Nanobody substitutions against ribosome hibernation promoting factor

The target is ribosome hibernation promoting factor from Gammaproteobacteria.

Target sequence: MQIRINGQQNGQQLDVTESLKEYVSGKMAKLERHFEQINNVRIVLNVRKTNQTAEASLVLNGKEAYAKSQHDDMYAAIDLLVAKLDRQVIKHKEKLIKY

Starting nanobody, numbered sequentially along the chain: DVQLVESGGGLVQAGGSLRLSCAASGFTITDYVMYWGRQAPGKGREWVSGISIRLGFTAYASSVKGRFTISRDNAKNTLYLQMNNLKPEDTALYYCVKAKDRSDTNLHSIGPLDYWGQGTQVTVSS

Folding the sequences together gives this model.
Amino acid sequence: MQIRINGQQNGQQLDVTESLKEYVSGKMAKLERHFEQINNVRIVLNVRKTNQTAEASLVLNGKEAYAKSQHDDMYAAIDLLVAKLDRQVIKHKEKLIKY
Amino acid sequence: DVQLVESGGGLVQAGGSLRLSCAASGFTITDYVMYWGRQAPGKGREWVSGISIRLGFTAYASSVKGRFTISRDNAKNTLYLQMNNLKPEDTALYYCVKAKDRSDTNLHSIGPLDYWGQGTQVTVSS
């Protein structure tokens, strides 16, 4: 799974630390347990004084999935984001399999 | 008391490398945005780089991006600036800077009330 992570603050680009990249990659890798054809993962993290925003898009077998989350702590915002994406991945897989 | 003690400056040839250190005391560097600033001879102070350990981000001035790396050792409460491919225009007094408040999250600029160290001189010969 290739993941592109972009950070922003007031419209300006931020670089993501290695620790944050590893955190995101570890959380996102769990989605492949449900669906191996996850492509074009793009994550945008917005830094503000309060209420950090994390959003992501990805492609599931040609269909786009999108989620957005907010939390005062960026790592918690990412946790919420991944949980939302995980539910969408599971729901997509169930539609392909379920009779 | 807040104290910021910079070290690691010196004379270096163009293309060379230096690693600056900033030993911090009176506060924990993980709690604040930290910066490197510099002041070249006859010029004003300039933001160089910022790091928020808590938020997981770094930022760099366009003139140094790709050449300089901000980092830290949390156990030593120490901030670093690795400077590679140094140029004569990098000649300056380099300062470690602490954001005034824990709530300050701006990585791209140093505030007027932020805390500055005494600086360490970097001189790059052509």

All structures and binding effects here are computed, and none has been tested by experiment.

Round 1. Problem: The starting nanobody is the first parent. Its CDR2 Phe57 rests on a hydrophobic target patch including Leu14, Val16, Leu20, Val47 and Met74, and its CDR3 Ser103 grazes target Lys49. What do F57Y and S103H do? Solution: Predicted affinity decreases sharply, and no reliable binding pose emerges. Burying tyrosine's hydroxyl among nonpolar groups may be costly, though His103 could also contribute.

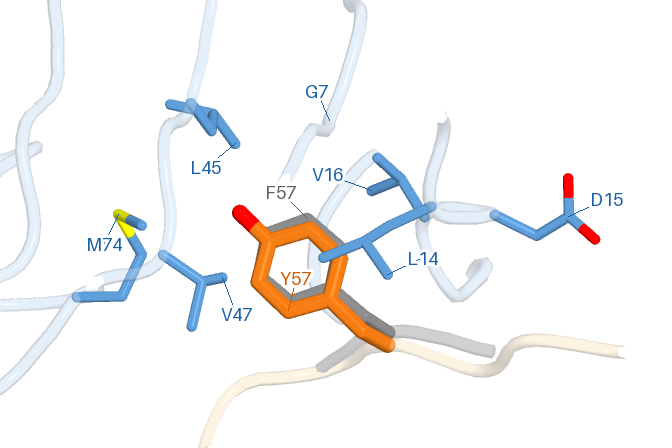
F57Y near target Leu14, Val16 and Val47, with the old side chain gray, the new one orange and target residues blue. In every panel, a dashed line is a polar contact in that particular model; the text goes by what most predictions agree on, which may be fewer bonds.

Round 2. Problem: CDR2 Leu55 contacts target Gln52, while CDR3 Leu107 touches target Leu14 and hydrogen-bonds through its backbone to target Gln9. How do L55I and L107I fare? Solution: The predicted effect is strongly negative, leaving the nanobody's placement uncertain. Isoleucine branches closer to the backbone than leucine, which might disturb either loop.

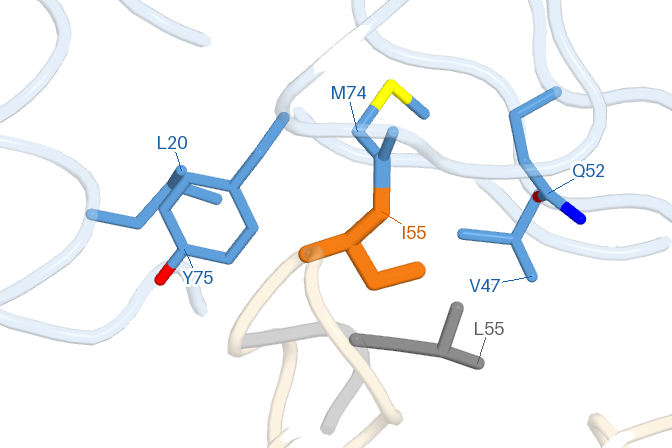
L55I beside target Val47, Gln52 and Tyr75.

Round 3. Problem: Binder Phe57 covers the hydrophobic patch, whereas CDR3 Asp104 has no lasting target contact. What follows from F57L and D104N? Solution: The variant is predicted to bind more tightly and becomes the parent. Leu57 touches only target Leu14 and Val16, binder Leu55 reaches target Val47, and binder Thr105 loses a hydrogen bond to target Gln9. A smaller hydrophobic residue may let CDR2 settle better, but removing the charge at 104 could matter too.

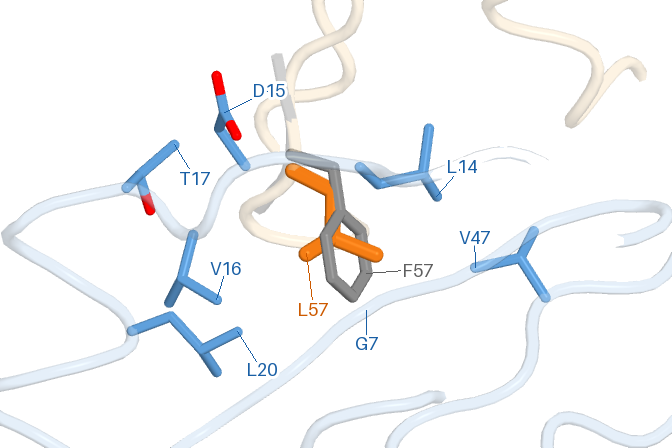
F57L among target Leu14, Val16 and Val47.

Round 4. Problem: L57I alters the residue against target Leu14 and Val16, and L107Q the one contacting target Gln9 and Leu14. What is expected? Solution: The pair is expected to reduce affinity greatly. No dependable complex is modeled, so poorer fit at 57 and lost hydrophobicity at 107 are only possibilities.

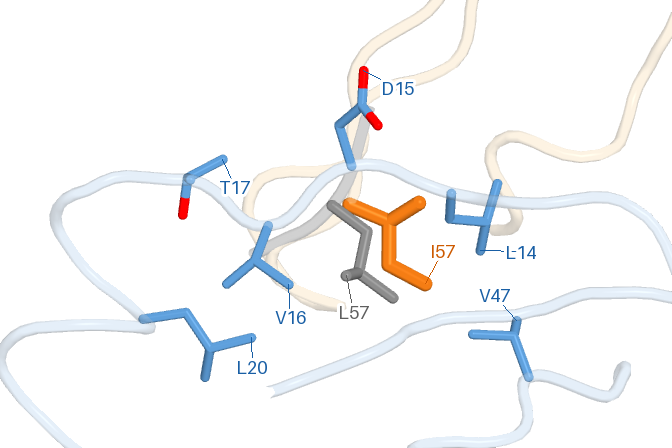
L57I overlaid on the parent's pose, near target Leu14 and Val16.

Round 5. Problem: CDR2 Thr58 pairs backbone to backbone with target Asp15, and CDR3 His108 lies against target Gln12 and Leu14. What do T58E and H108Q change? Solution: Predicted affinity increases, and both substitutions carry forward. Glu58 keeps the backbone bond and leans on Asp15 despite their like charges. Gln108 retains the packing and adds a hydrogen bond to the target Gln9 backbone. Binder Ile51 and Leu57 gain contacts with target Thr17 and Val47, respectively, while binder Leu107 leaves Leu14. The added contacts may outweigh the repulsion.

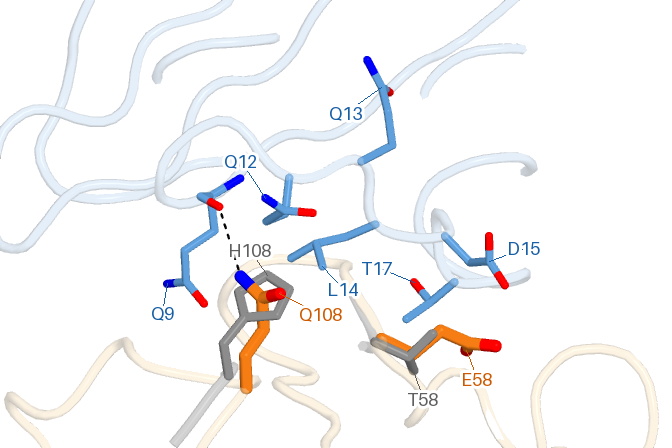
H108Q and T58E with target Gln9, Gln12, Leu14 and Asp15.

Round 6. Problem: Binder Leu55 touches target Gln52, and CDR3 Thr105 hydrogen-bonds to target Gln9 and the backbone of target Arg48. How do L55R and T105A perform? Solution: The variant is predicted to bind far more weakly, with no convincing pose. Alanine lacks threonine's hydrogen-bonding hydroxyl, and arginine may be awkward beside the hydrophobic patch.

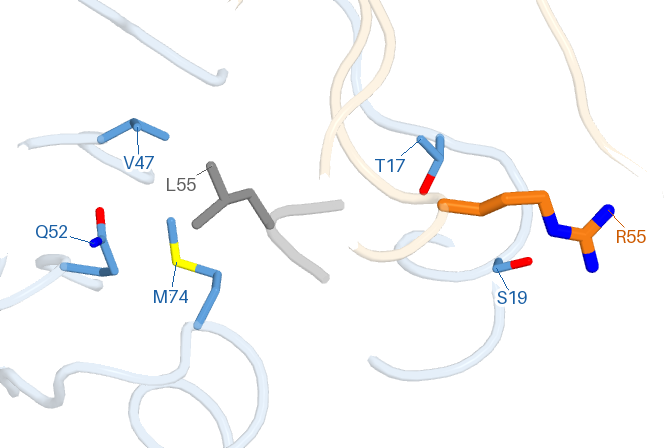
L55R overlaid on the parent's pose, near target Val47, Gln52 and Met74.

Round 7. Problem: Binder Ser103 skims target Lys49, while Gln108 bonds to the target Gln9 backbone and contacts target Gln12 and Leu14. What happens with S103T and Q108N? Solution: The predicted effect is negative. Thr103 remains marginal, and Asn108 trades glutamine's contacts for a hydrogen bond to Gln12. Binder Leu107 regains Leu14, but binder Leu57 loses target Val47. The shorter amide plausibly fits this target loop less well.

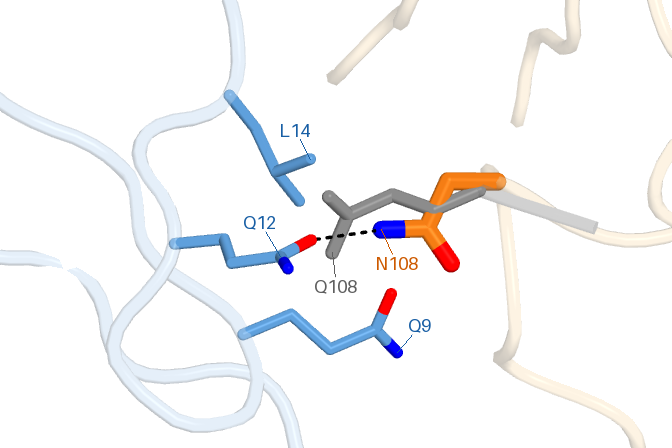
Q108N beside target Gln9, Gln12 and Leu14.

Round 8. Problem: In CDR2, Ile51 meets target Thr17 and Ala59 meets target Leu14. What is the effect of I51Y with A59R? Solution: Predicted affinity decreases steeply, and the binding mode is unresolved. Both replacements are larger and could crowd the backbone pairing between the chains.

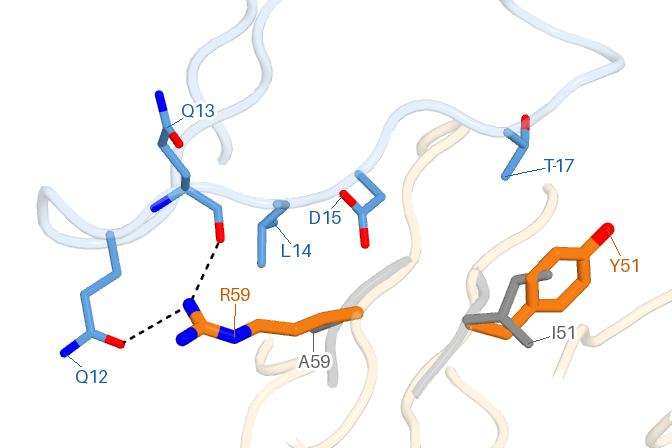
A59R and I51Y near target Leu14, Asp15 and Thr17.

Round 9. Problem: CDR2 Ile53 brushes target Tyr75, and binder Gly56 makes backbone hydrogen bonds with target Thr17. How do I53L and G56R affect binding? Solution: They are expected to reduce affinity severely, and no trustworthy pose results. A long, charged side chain at 56 may be hard to accommodate so close to the target.

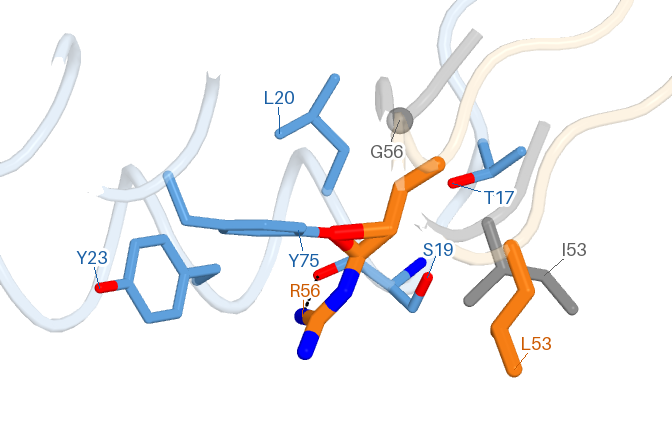
G56R and I53L near target Thr17, Leu20 and Tyr75.

Round 10. Problem: I53T changes the residue in light contact with target Tyr75, and L57Y the one against target Leu14, Val16 and Val47. What is predicted? Solution: Much weaker binding is predicted, without a clear docking position. As in round 1, tyrosine may suit the nonpolar patch poorly, although its effect is not isolated.

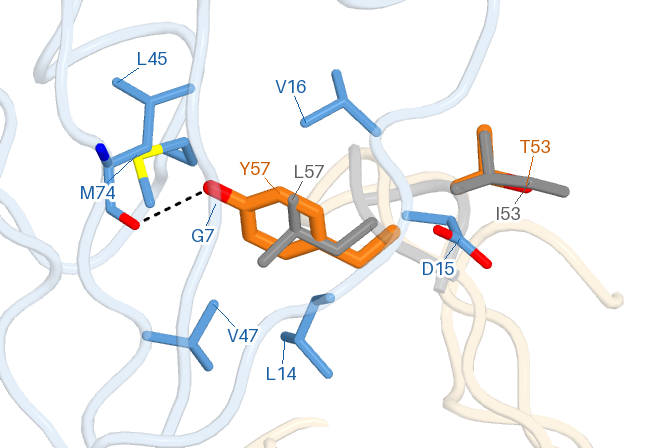
L57Y and I53T with target Leu14, Val16, Val47 and Met74.

Round 11. Problem: Binder Leu55 contacts target Gln52, and Gly56 holds target Thr17 through its backbone. What comes of L55Q and G56V? Solution: The pair is expected to enhance affinity and enters the parent. Val56 keeps the backbone pairing and nestles against target Leu20, Val47 and Met74, probably filling space that glycine leaves empty. The Gln55 backbone bonds to target Thr17 and Tyr75. Binder Arg54 gains a salt bridge to target Asp73, plus packing and a backbone bond with Tyr75. These gains apparently outweigh the hydrogen bonds lost from binder Arg72, Thr105 and Gln108 to target Ser19, Arg48 and Gln9, respectively.

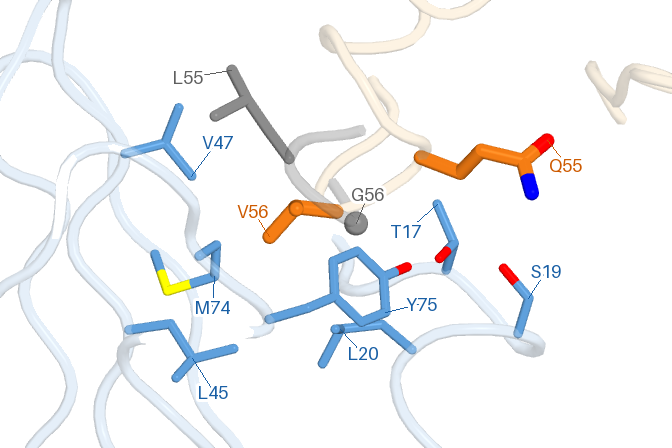
G56V and L55Q among target Thr17, Leu20, Val47, Met74 and Tyr75.

Round 12. Problem: CDR2 Arg54 engages target Asp73 and Tyr75, and Val56 sits against target Leu20, Val47 and Met74. How do R54S and V56W fare? Solution: The predicted effect is heavily negative, with no well-defined complex. Serine cannot form the salt bridge, and tryptophan probably overfills valine's space.

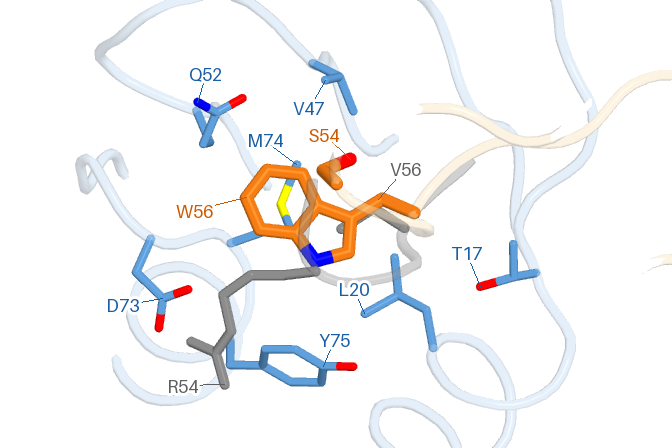
V56W and R54S near target Leu20, Asp73, Met74 and Tyr75.

Round 13. Problem: Binder Leu57 now contacts target Gly7, Gln8, Leu14, Val16 and Val47, while Thr105 touches target Lys49 and bonds by its backbone to target Gln9. What do L57A and T105R do? Solution: Predicted affinity decreases greatly. Ala57 reaches only Leu14. Binder Val56 exchanges target Val47 for Tyr75, and binder Glu58 loses its packing with target Asp15. Arg105 adds contact with target Arg48 and a bond to the target Asp72 backbone, seemingly too little to offset the thinner hydrophobic core.

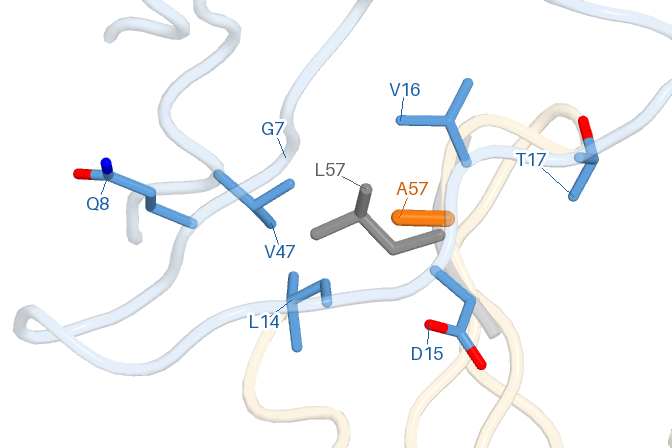
L57A beside target Gly7, Leu14, Val16 and Val47.

Round 14. Problem: The binder's Gln55 backbone bonds to target Thr17 and Tyr75, and Glu58 lies along target Asp15 and Thr17. What if Q55L and E58T restore the starting residues? Solution: This variant is predicted to bind much more weakly. Leu55 loses the Tyr75 bond, Thr58 bonds to the Asp15 backbone but lacks glutamate's packing, and framework Lys65 loses its salt bridge to Asp15. Since binder Val56 remains, Gln55, Glu58 or both appear to contribute in their own right.

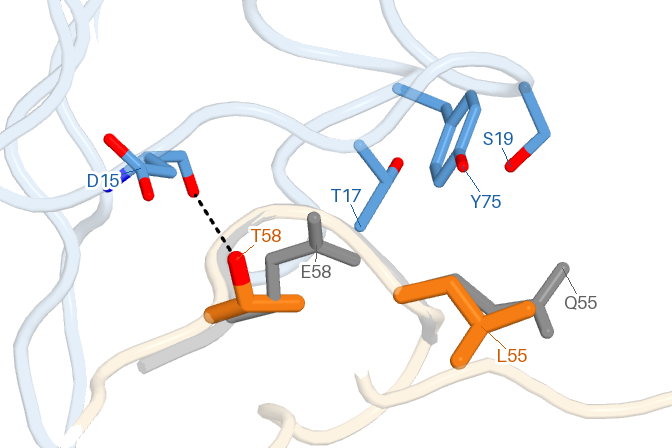
E58T and Q55L with target Asp15, Thr17 and Tyr75.

Round 15. Problem: Binder Leu57 occupies the hydrophobic patch, and Ala59 only just reaches target Leu14. What results from L57Y with A59S? Solution: A large decrease in affinity is predicted, and the pose is doubtful. Tyrosine at 57 has now fared poorly alongside three different substitutions, suggesting that it is itself unfavorable.

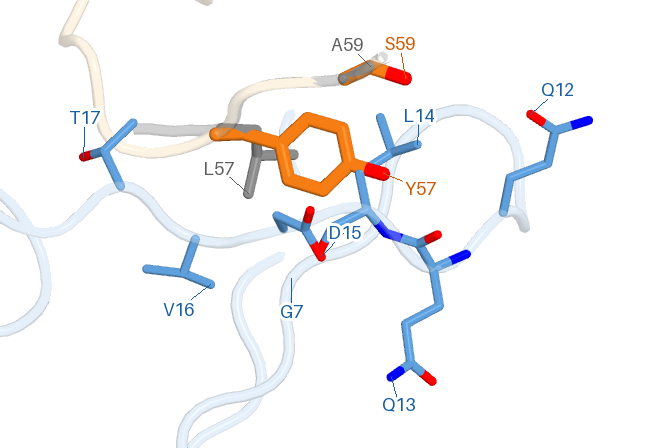
L57Y and A59S overlaid on the parent's pose, near target Leu14, Asp15 and Val16.

Round 16. Problem: Binder Leu107 contacts target Gln9 and Leu14, and Gln108 now hydrogen-bonds to target Gln12. How do L107H and Q108Y compare with the parent? Solution: They are expected to reduce affinity substantially, with no credible placement. Adjacent rings may fit poorly against this target loop.

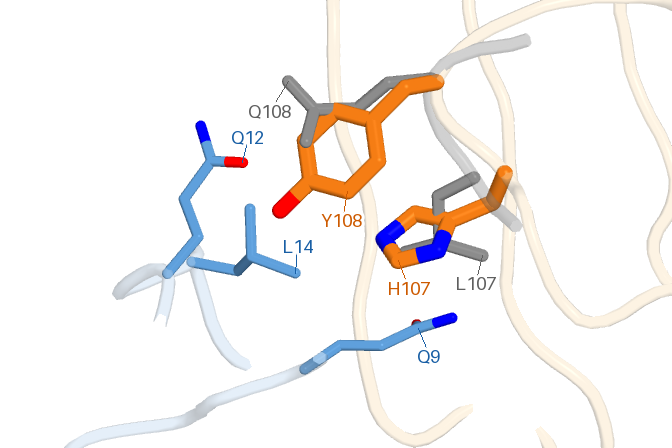
Q108Y and L107H beside target Gln9, Gln12 and Leu14.

Round 17. Problem: R54Y replaces the partner of target Asp73 and Tyr75, and L107S that of target Gln9 and Leu14. What is the outcome? Solution: The predicted effect is strongly negative, and the complex cannot be modeled reliably. Losing the positive charge at 54, the nonpolar bulk at 107, or both could explain it.

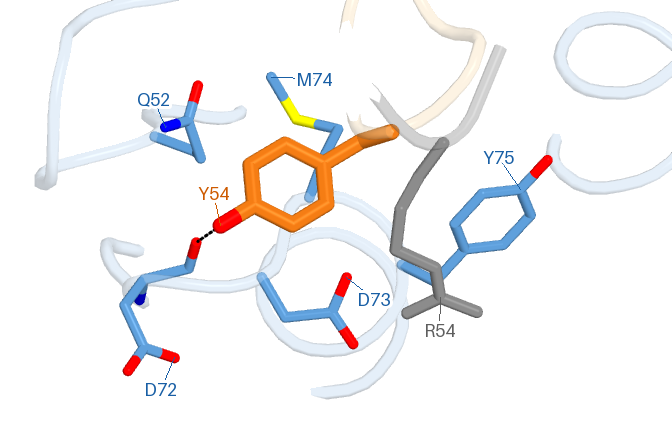
R54Y near target Asp73, Met74 and Tyr75.

Round 18. Problem: Binder Val56 fits against target Leu20, Val47 and Met74, and Glu58 against target Asp15 and Thr17. What do V56L and E58N bring? Solution: Far weaker binding is predicted, with no settled pose. Even leucine may be too large at 56, while asparagine might sacrifice glutamate's packing despite removing the repulsion.

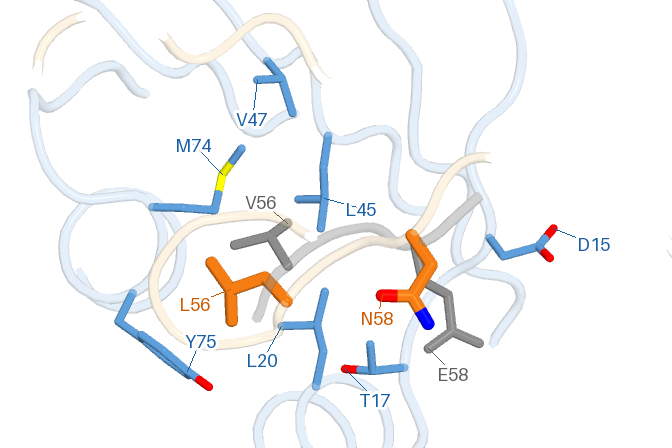
V56L and E58N with target Asp15, Leu20, Val47 and Met74.

The best design overall is the parent from round 11, carrying L55Q, G56V, F57L, T58E, D104N and H108Q. Its interface is modeled with confidence, and it is predicted to bind far more tightly than the starting nanobody.

Final sequence: DVQLVESGGGLVQAGGSLRLSCAASGFTITDYVMYWGRQAPGKGREWVSGISIRQVLEAYASSVKGRFTISRDNAKNTLYLQMNNLKPEDTALYYCVKAKDRSNTNLQSIGPLDYWGQGTQVTVSS

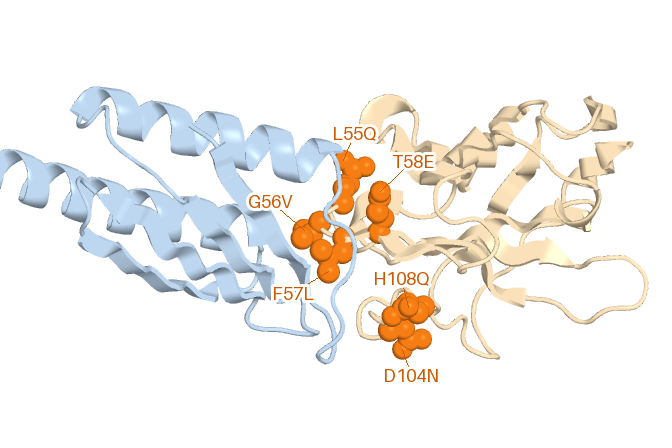
The final complex, with the target pale blue, the binder pale orange and side chains that differ from the start as orange spheres.

The predictions favor an interface carried by binder residues 54 to 58, with backbone pairing to target Asp15 and Thr17. Valine at 56 and leucine at 57 cover the hydrophobic patch, flanked by glutamine at 55 and glutamate at 58. Positive side chains at 54 and framework position 65 meet target Asp73 and Asp15. In CDR3, the models favor Thr105 and Leu107, which bond through their backbones to target Gln9 and touch target Lys49 and Leu14, respectively, and Gln108 beside target Gln12.

The predictions disfavor tyrosine, isoleucine or alanine at 57, residues larger than valine at 56, added bulk at 51 and 59, and replacement of binder Arg54 or Leu107. Because every round pairs two substitutions, each preference at a single position remains an inference.